The target is the TNF receptor-associated factor 2-like protein of Paramuricea clavata.

Target sequence: MCAKLYMNGDGFGKGSHLSLFFVVMKGDYDALQTWPLQKKITMMLLDQGNGDHMIDAFNSDPQSSSFQRPKSDMNIASGSPLFMPLGSLNNRQYIKDDVMFIKIIVD

Starting nanobody (both chains are numbered sequentially): QVQLQESGGGLVQPGGSLRLSCAASGDFLSINYVGWYRQSPGKQRELVATILDGDRTQHVYSVKGRFTISRENAKNAWYLQMNSLKPEDTGVYYCHAQLLDRRESWGQGTQVTVSS

Predicted starting complex, target first:
Amino acid sequence: MCAKLYMNGDGFGKGSHLSLFFVVMKGDYDALQTWPLQKKITMMLLDQGNGDHMIDAFNSDPQSSSFQRPKSDMNIASGSPLFMPLGSLNNRQYIKDDVMFIKIIVD
Amino acid sequence: QVQLQESGGGLVQPGGSLRLSCAASGDFLSINYVGWYRQSPGKQRELVATILDGDRTQHVYSVKGRFTISRENAKNAWYLQMNSLKPEDTGVYYCHAQLLDRRESWGQGTQVTVSS
Repeated sequence: MCAKLYMNGDGFGKGSHLSLFFVVMKGDYDALQTWPLQKKITMMLLDQGNGDHMIDAFNSDPQSSSFQRPKSDMNIASGSPLFMPLGSLNNRQYIKDDVMFIKIIVD
Repeated sequence: QVQLQESGGGLVQPGGSLRLSCAASGDFLSINYVGWYRQSPGKQRELVATILDGDRTQHVYSVKGRFTISRENAKNAWYLQMNSLKPEDTGVYYCHAQLLDRRESWGQGTQVTVSS
């Protein structure tokens, strides 16, 4: 798997929001997995101050091509075009010393 | 090609409700995401709400809790339920589709006017 982060947004979020997406990637053990994926995806932008992280979570949609067994290196991304408004980046210490942290939890 | 047609706009008093509809025709199975935009007089077009895979929805803060985007697969239609309308919600509302190949399609718009 991988994550795609768009600092100036993507799709509906372009120019207004930070966009964050989860991508299923082809793997050596795909034949041993149950498809489509039925997992909870939690995506976090960490607050490096008081721990008030930006969190979005969703269950994978079994009807979506994003969660089918990959036919190519990467599936179509699934996630949050409106993960966080760009104007909200200064509300917490999401960026500290030019570093930010993204955490992805797949259950 | 995908064609989008909005309907359901009109004049409503503050605090009132409207339901906008967006009907798709043509190659509508290629639609990935749908969103509603609005353009107030003298302002740029802005996103209002979007519906994603798994019928997940996102709304901009100014309409969160008041507007609800939804989908009806049997009719190839999307809706924006607008409650607790305010004068600042006045504008032309556009249905917008992002296709699986990332191309975009826009409707022609429907006017919403919230006035005493």

All structures here, and every verdict on whether binding rises, falls or holds, are computed rather than measured.

Mutating the binder's Val34 to Asp renders it far less potent in predicted binding. This CDR1 valine only grazes the target's Phe12, and the mutant has no reliable docked structure. Position 34 usually faces a nanobody's core, where a charge would be costly, so the damage may be indirect.

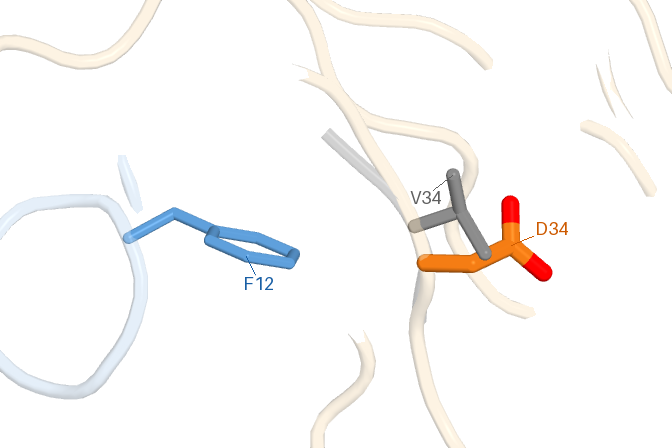
Val34 to Asp beside the target's Phe12, with the old side chain gray, the new one orange and target residues blue. Here and below, any dashes link polar atoms that lie close in one sampled model; the discussion ignores those that don't recur across predictions.

Asp53 in the binder's CDR2 is changed to Glu, and the predicted outcome is a steep decline in binding. Asp53 hydrogen bonds to Ser78 in a target loop, whereas the mutant cannot be placed with confidence. The charge is unchanged, which suggests that this bond depends on the shorter reach of aspartate.

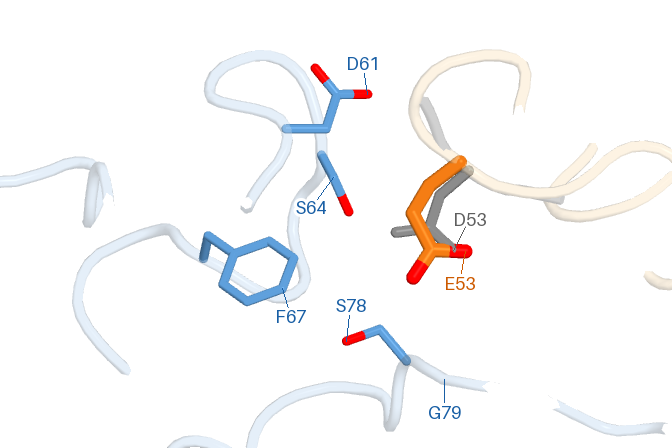
Asp53 to Glu, with the target's Asp61, Ser64, Phe67, Ser78 and Gly79.

The Tyr33 to Trp mutant is predicted to be a stronger binder than the starting design. In CDR1, the tyrosine rests against the target's Phe12 alone, while tryptophan also reaches Phe21 and Pro81. Its larger ring system probably covers more of this nonpolar patch. The mutation is kept, and this becomes the running best.

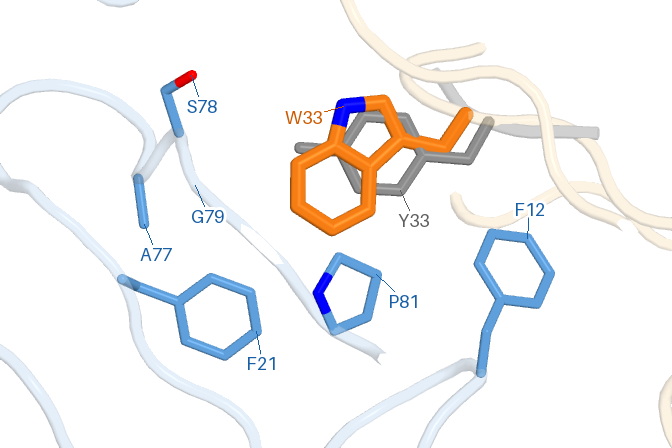
Tyr33 to Trp, with the target's Phe12, Phe21, Ser78 and Pro81.

With Asn32 mutated to His, the complex is predicted to hold about as tightly as the running best. This CDR1 position goes from brushing the target's Ile76 to packing against it, and the binder's Trp33 picks up the target's Ser78. The added contact brings no clear benefit, so Asn32 stays.

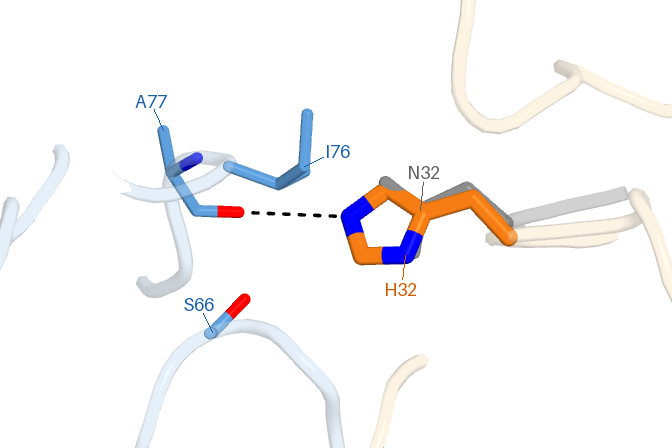
Asn32 to His, with the target's Ser66, Ile76 and Ala77.

Gly35 to Met renders the binder much less potent in the model. The CDR1 glycine lies just within reach of the target's Phe12, and with methionine no dependable complex emerges. A long side chain here may fill the space that the phenylalanine ring needs.

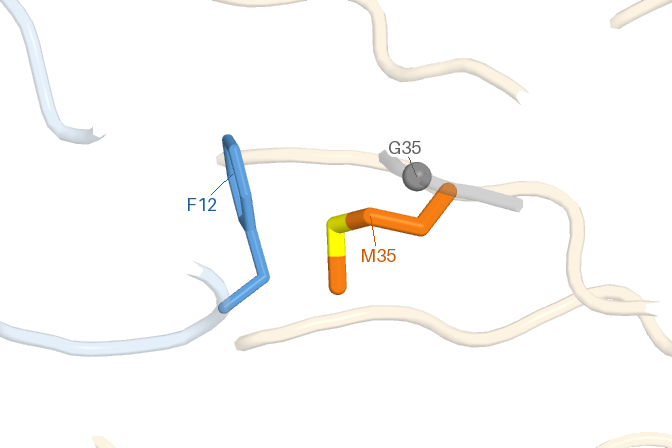
Gly35 to Met, with the target's Phe12.

The binder's Gly54 is changed to Glu, and predicted binding drops sharply. This CDR2 glycine makes a backbone hydrogen bond to the target's Asp61, and the mutant's placement is uncertain. Glutamate would bring a negative charge near that aspartate, and any side chain may strain a turn suited to glycine.

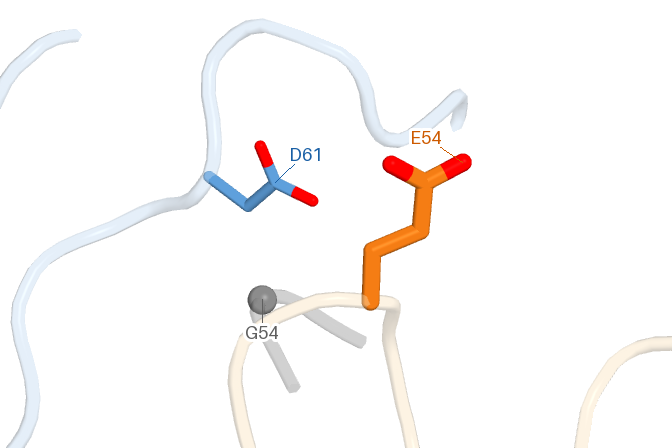
Gly54 to Glu, laid onto the earlier design's pose, with the target's Asp61.

Built from the running best, the His96 to Tyr mutant is predicted to be by far the weaker binder. Both rings contact the target's Phe12 from CDR3. Elsewhere, the binder's Leu52 gains contact with Phe12, while its Trp33 loses the target's Pro81. The bulkier ring may disturb the fit around Phe12, though these small shifts hardly explain so large a loss.

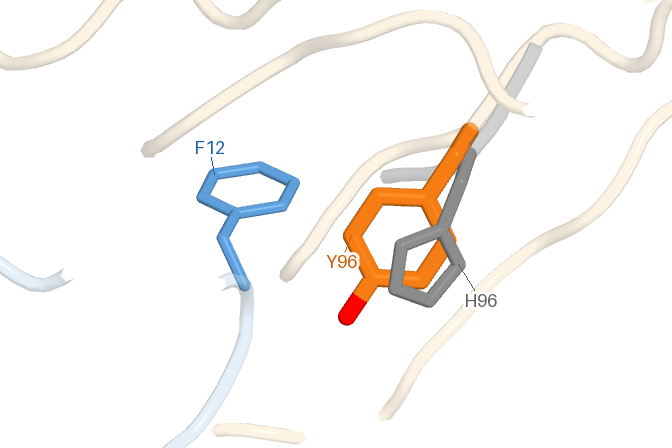
His96 to Tyr, with the target's Phe12.

The complex of the Leu52 to Tyr mutant is predicted to be far looser than the running best. Leu52, in CDR2, sits against the target's Pro81, and the tyrosine version finds no convincing binding mode. The space beside the proline probably suits a compact aliphatic group better than a long, rigid ring.

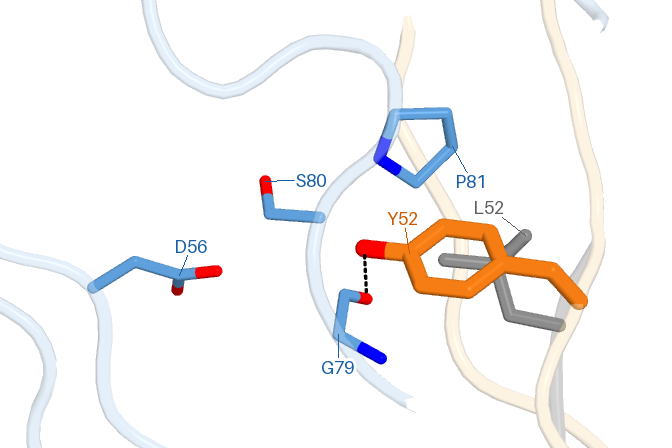
Leu52 to Tyr, with the target's Asp56, Gly79, Ser80 and Pro81.

Val34 to Pro leaves the binder far less potent by prediction. The valine's contact with the target's Phe12 is marginal, yet the mutant again lacks a trustworthy structure with the target. Proline removes a backbone hydrogen bond donor and could distort the stretch that carries Trp33.

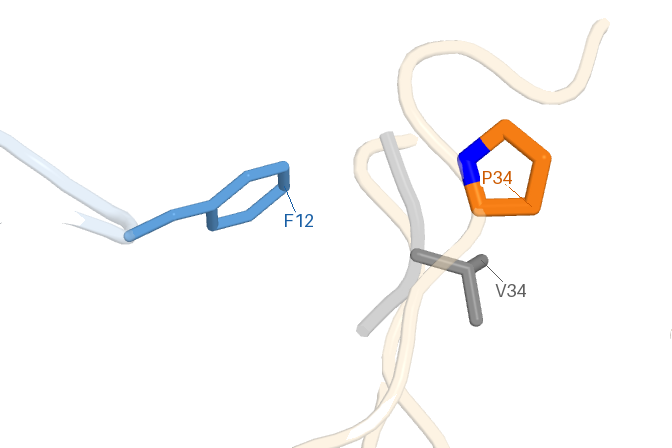
Val34 to Pro, with the target's Phe12.

Two changes are made to the binder, Trp33 back to Tyr and Gln98 to Glu, and the predicted outcome is a decline. Position 33 gives up the target's Phe21 and Pro81, keeping only Phe12. In CDR3, Gln98 packs against Phe12, whereas the glutamate only skims the target's Gly11. Losing tryptophan plausibly accounts for the decline, given its earlier benefit, but this mutant does not separate the two effects.

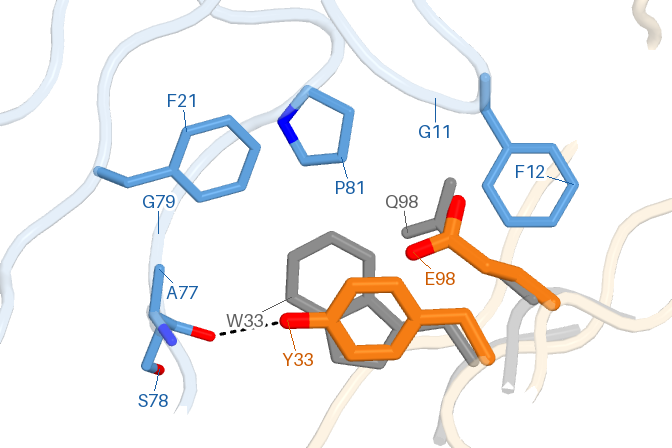
Trp33 to Tyr and Gln98 to Glu, with the target's Gly11, Phe12, Phe21 and Pro81.

The Arg102 to Tyr mutant is predicted to be neither stronger nor weaker than the running best. The CDR3 arginine forms a salt bridge with the target's Asp10. Tyrosine instead leans on the target's Ile76 and hydrogen bonds to the backbone of Ala77, while the binder's Asn32 and Trp33 gain contacts with Ile76 and Ser78 respectively. The new interactions seem to offset the lost charge pair, and Arg102 is retained.

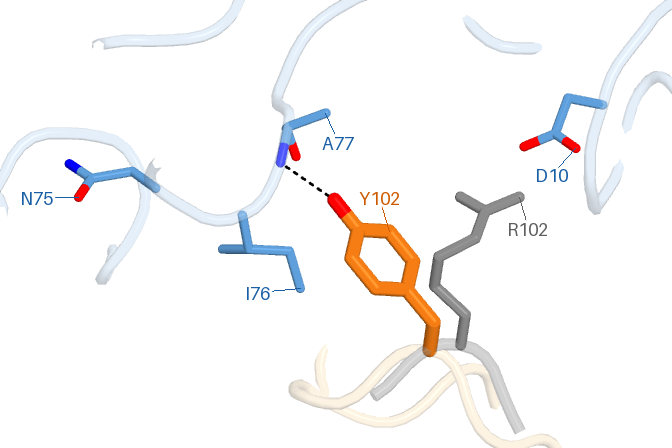
Arg102 to Tyr, with the target's Asp10, Asn75, Ile76 and Ala77.

With Val34 mutated to Met, the modelled complex binds much less tightly than the running best. No credible docking is obtained, even though methionine is hydrophobic like valine. The valine's faint contact with the target's Phe12 does not explain the result.

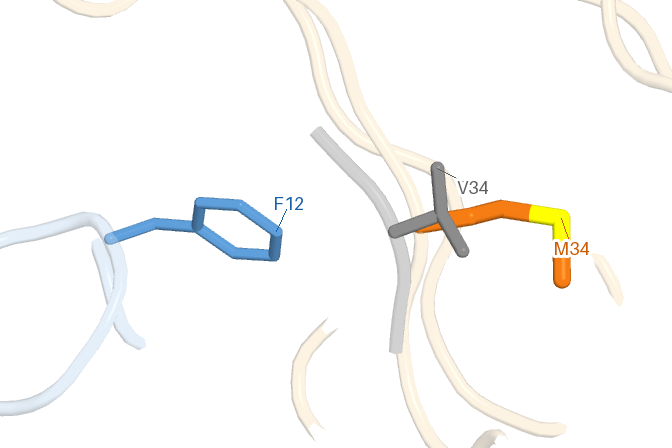
Val34 to Met, with the target's Phe12.

Thr50 to Tyr and Asp53 to Tyr together render the binder far less potent in predicted binding. In CDR2, Thr50 lies against the target's Phe12 and Asp53 hydrogen bonds to its Ser78. The double mutant has no reliable placement. Crowding at Phe12 or loss of the polar bond could be responsible, and neither can be singled out.

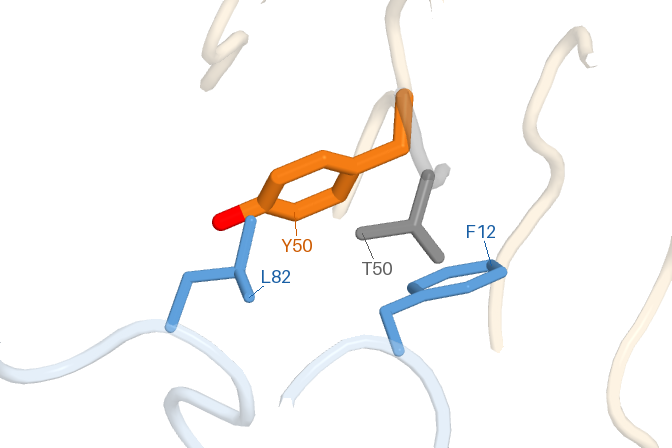
Thr50 to Tyr, with the target's Phe12 and Leu82.

The binder's Val34 is changed to Phe and its Gln98 to Met, and the outcome is a large decline in predicted binding. Both original residues touch the target's Phe12, the valine only slightly, and the mutant cannot be docked with confidence. A bulky ring at the probably inward-facing position 34 is a reasonable suspect, but the methionine may contribute too.

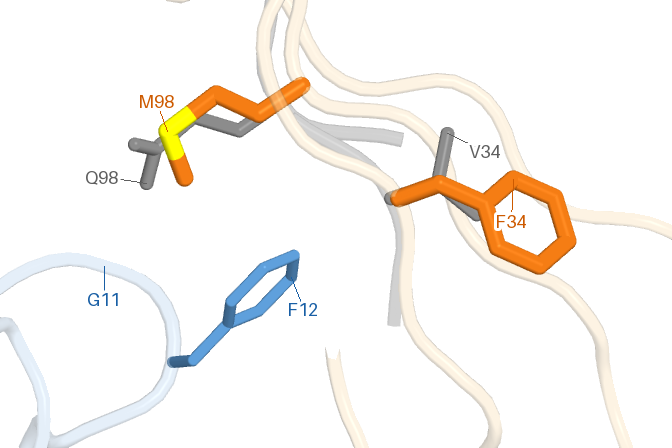
Val34 to Phe and Gln98 to Met, with the target's Gly11 and Phe12.

The Gln58 to Met mutant is computed to be a weaker binder than the running best. The CDR2 glutamine hydrogen bonds to the target's Ser80 and to the backbone of Leu82, and also packs against Leu82. Methionine lies along Ser80, Pro81 and Leu82 but makes neither bond, and the binder's Leu52 gains the target's Phe12. Broader nonpolar contact apparently cannot replace an amide that satisfies this loop's polar groups.

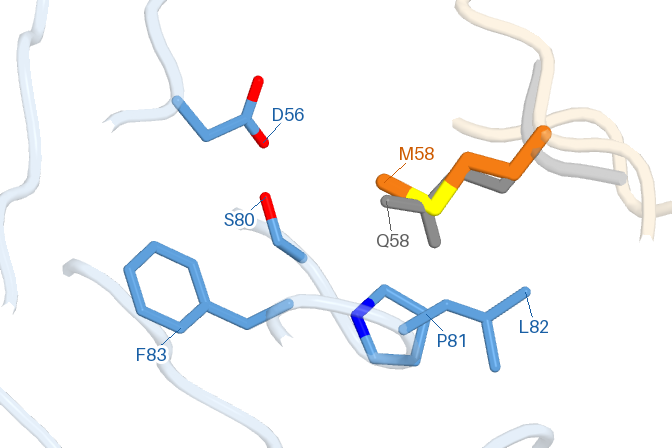
Gln58 to Met, with the target's Asp56, Ser80, Pro81, Leu82 and Phe83.

With His96 mutated to Lys and Gln98 to Glu, the complex is predicted to bind more tightly than the running best. Both CDR3 positions pack against the target's Phe12 before and after, so the contacts do not explain the gain. Flexible chains may settle well around the ring, and their opposite charges might steady CDR3, but neither mutation is tested alone. Both are carried forward in the new running best.

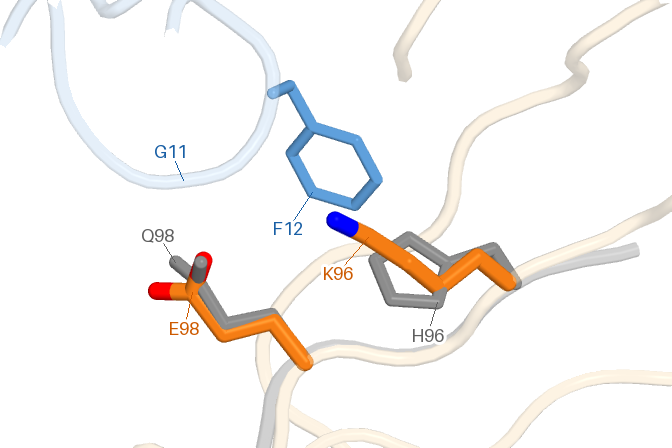
His96 to Lys and Gln98 to Glu, with the target's Gly11 and Phe12.

Val34 to Met, now made alongside Lys96 and Glu98, renders the binder neither more nor less potent in the model. Methionine grazes the target's Phe12 just as valine does. The same mutation was very damaging in the earlier design, so tolerance here seems to depend on the surrounding sequence, or that earlier prediction was fragile. Val34 stays.

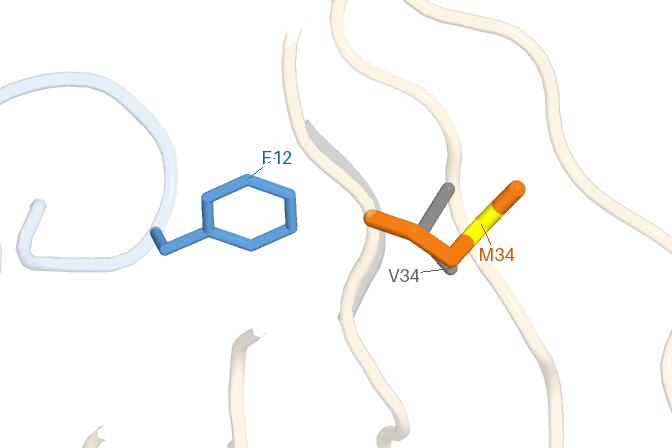
Val34 to Met in the design carrying Lys96 and Glu98, with the target's Phe12.

The binder's Gly54 is changed to Leu and its Arg56 to His, and predicted binding declines steeply. Leucine packs against the target's Asn59 and Asp61, but the backbone hydrogen bond to Asp61 is gone. Histidine keeps the arginine's contact with the target's Phe58 and bonds to the target's Asp56, while losing the bonds to Ser78 and the Gly79 backbone. The binder's Trp33 gains contact with Ser78, but its Asp53 ends up near the like-charged Asp61. Lost hydrogen bonds and repulsion probably outweigh the new contacts, though the blame cannot be divided between the mutations.

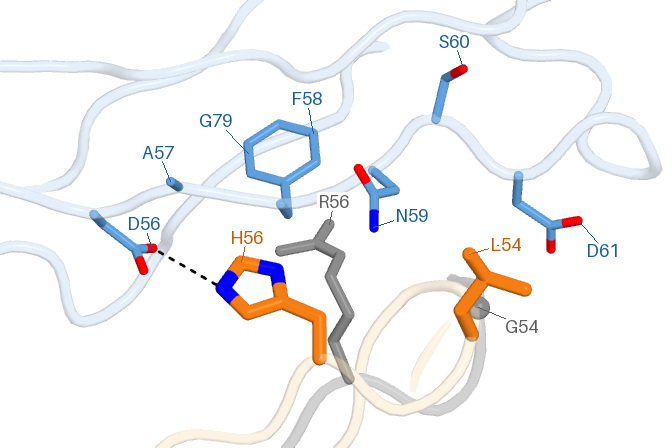
Gly54 to Leu and Arg56 to His, with the target's Asp56, Phe58, Asn59, Asp61 and Gly79.

The best design overall carries Tyr33 to Trp, His96 to Lys and Gln98 to Glu. It is predicted to bind far better than the starting nanobody, with moderate confidence in the modelled interface.

Final sequence: QVQLQESGGGLVQPGGSLRLSCAASGDFLSINWVGWYRQSPGKQRELVATILDGDRTQHVYSVKGRFTISRENAKNAWYLQMNSLKPEDTGVYYCKAELLDRRESWGQGTQVTVSS

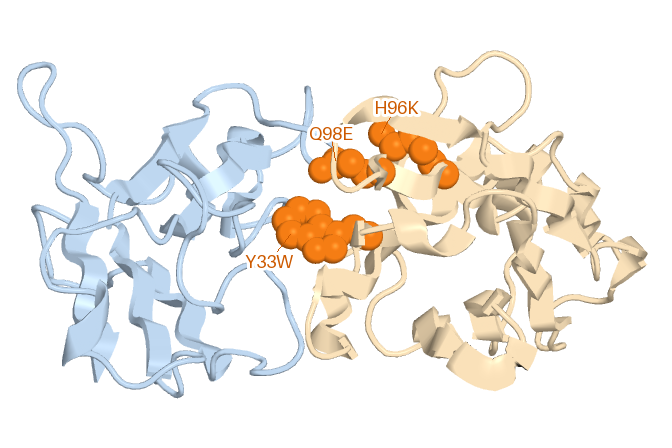
The whole final complex, with the target pale blue, the binder pale orange and the side chains that differ from the start as orange spheres.

For this target, the predictions favor a binder that surrounds Phe12 without crowding it. The binder's Trp33 supplies a broad aromatic face that also reaches the target's Phe21 and Pro81. Framework residues Tyr37 and Leu47, the small Thr50 and the flexible Lys96 and Glu98 pair complete the enclosure, and the compact Leu52 meets Pro81.

In CDR2, the predictions favor precise hydrogen bonding: the short Asp53 to the target's Ser78, the Gly54 backbone to Asp61, the long Arg56 to Ser78 and Gly79, and the Gln58 amide to Ser80 and Leu82. The periphery looks more forgiving. The binder's Leu100 rests on the target's Ile76, position 32 accepts Asn or His, and position 102 accepts Arg facing Asp10 or Tyr facing Ile76.

The predictions argue against a large side chain at binder position 35, tyrosine at 52 or 96, replacing Gly54, and trading CDR2 hydrogen bonds for nonpolar contact. Position 34 is safest as valine, since no replacement improves predicted binding and methionine is tolerated in only one background.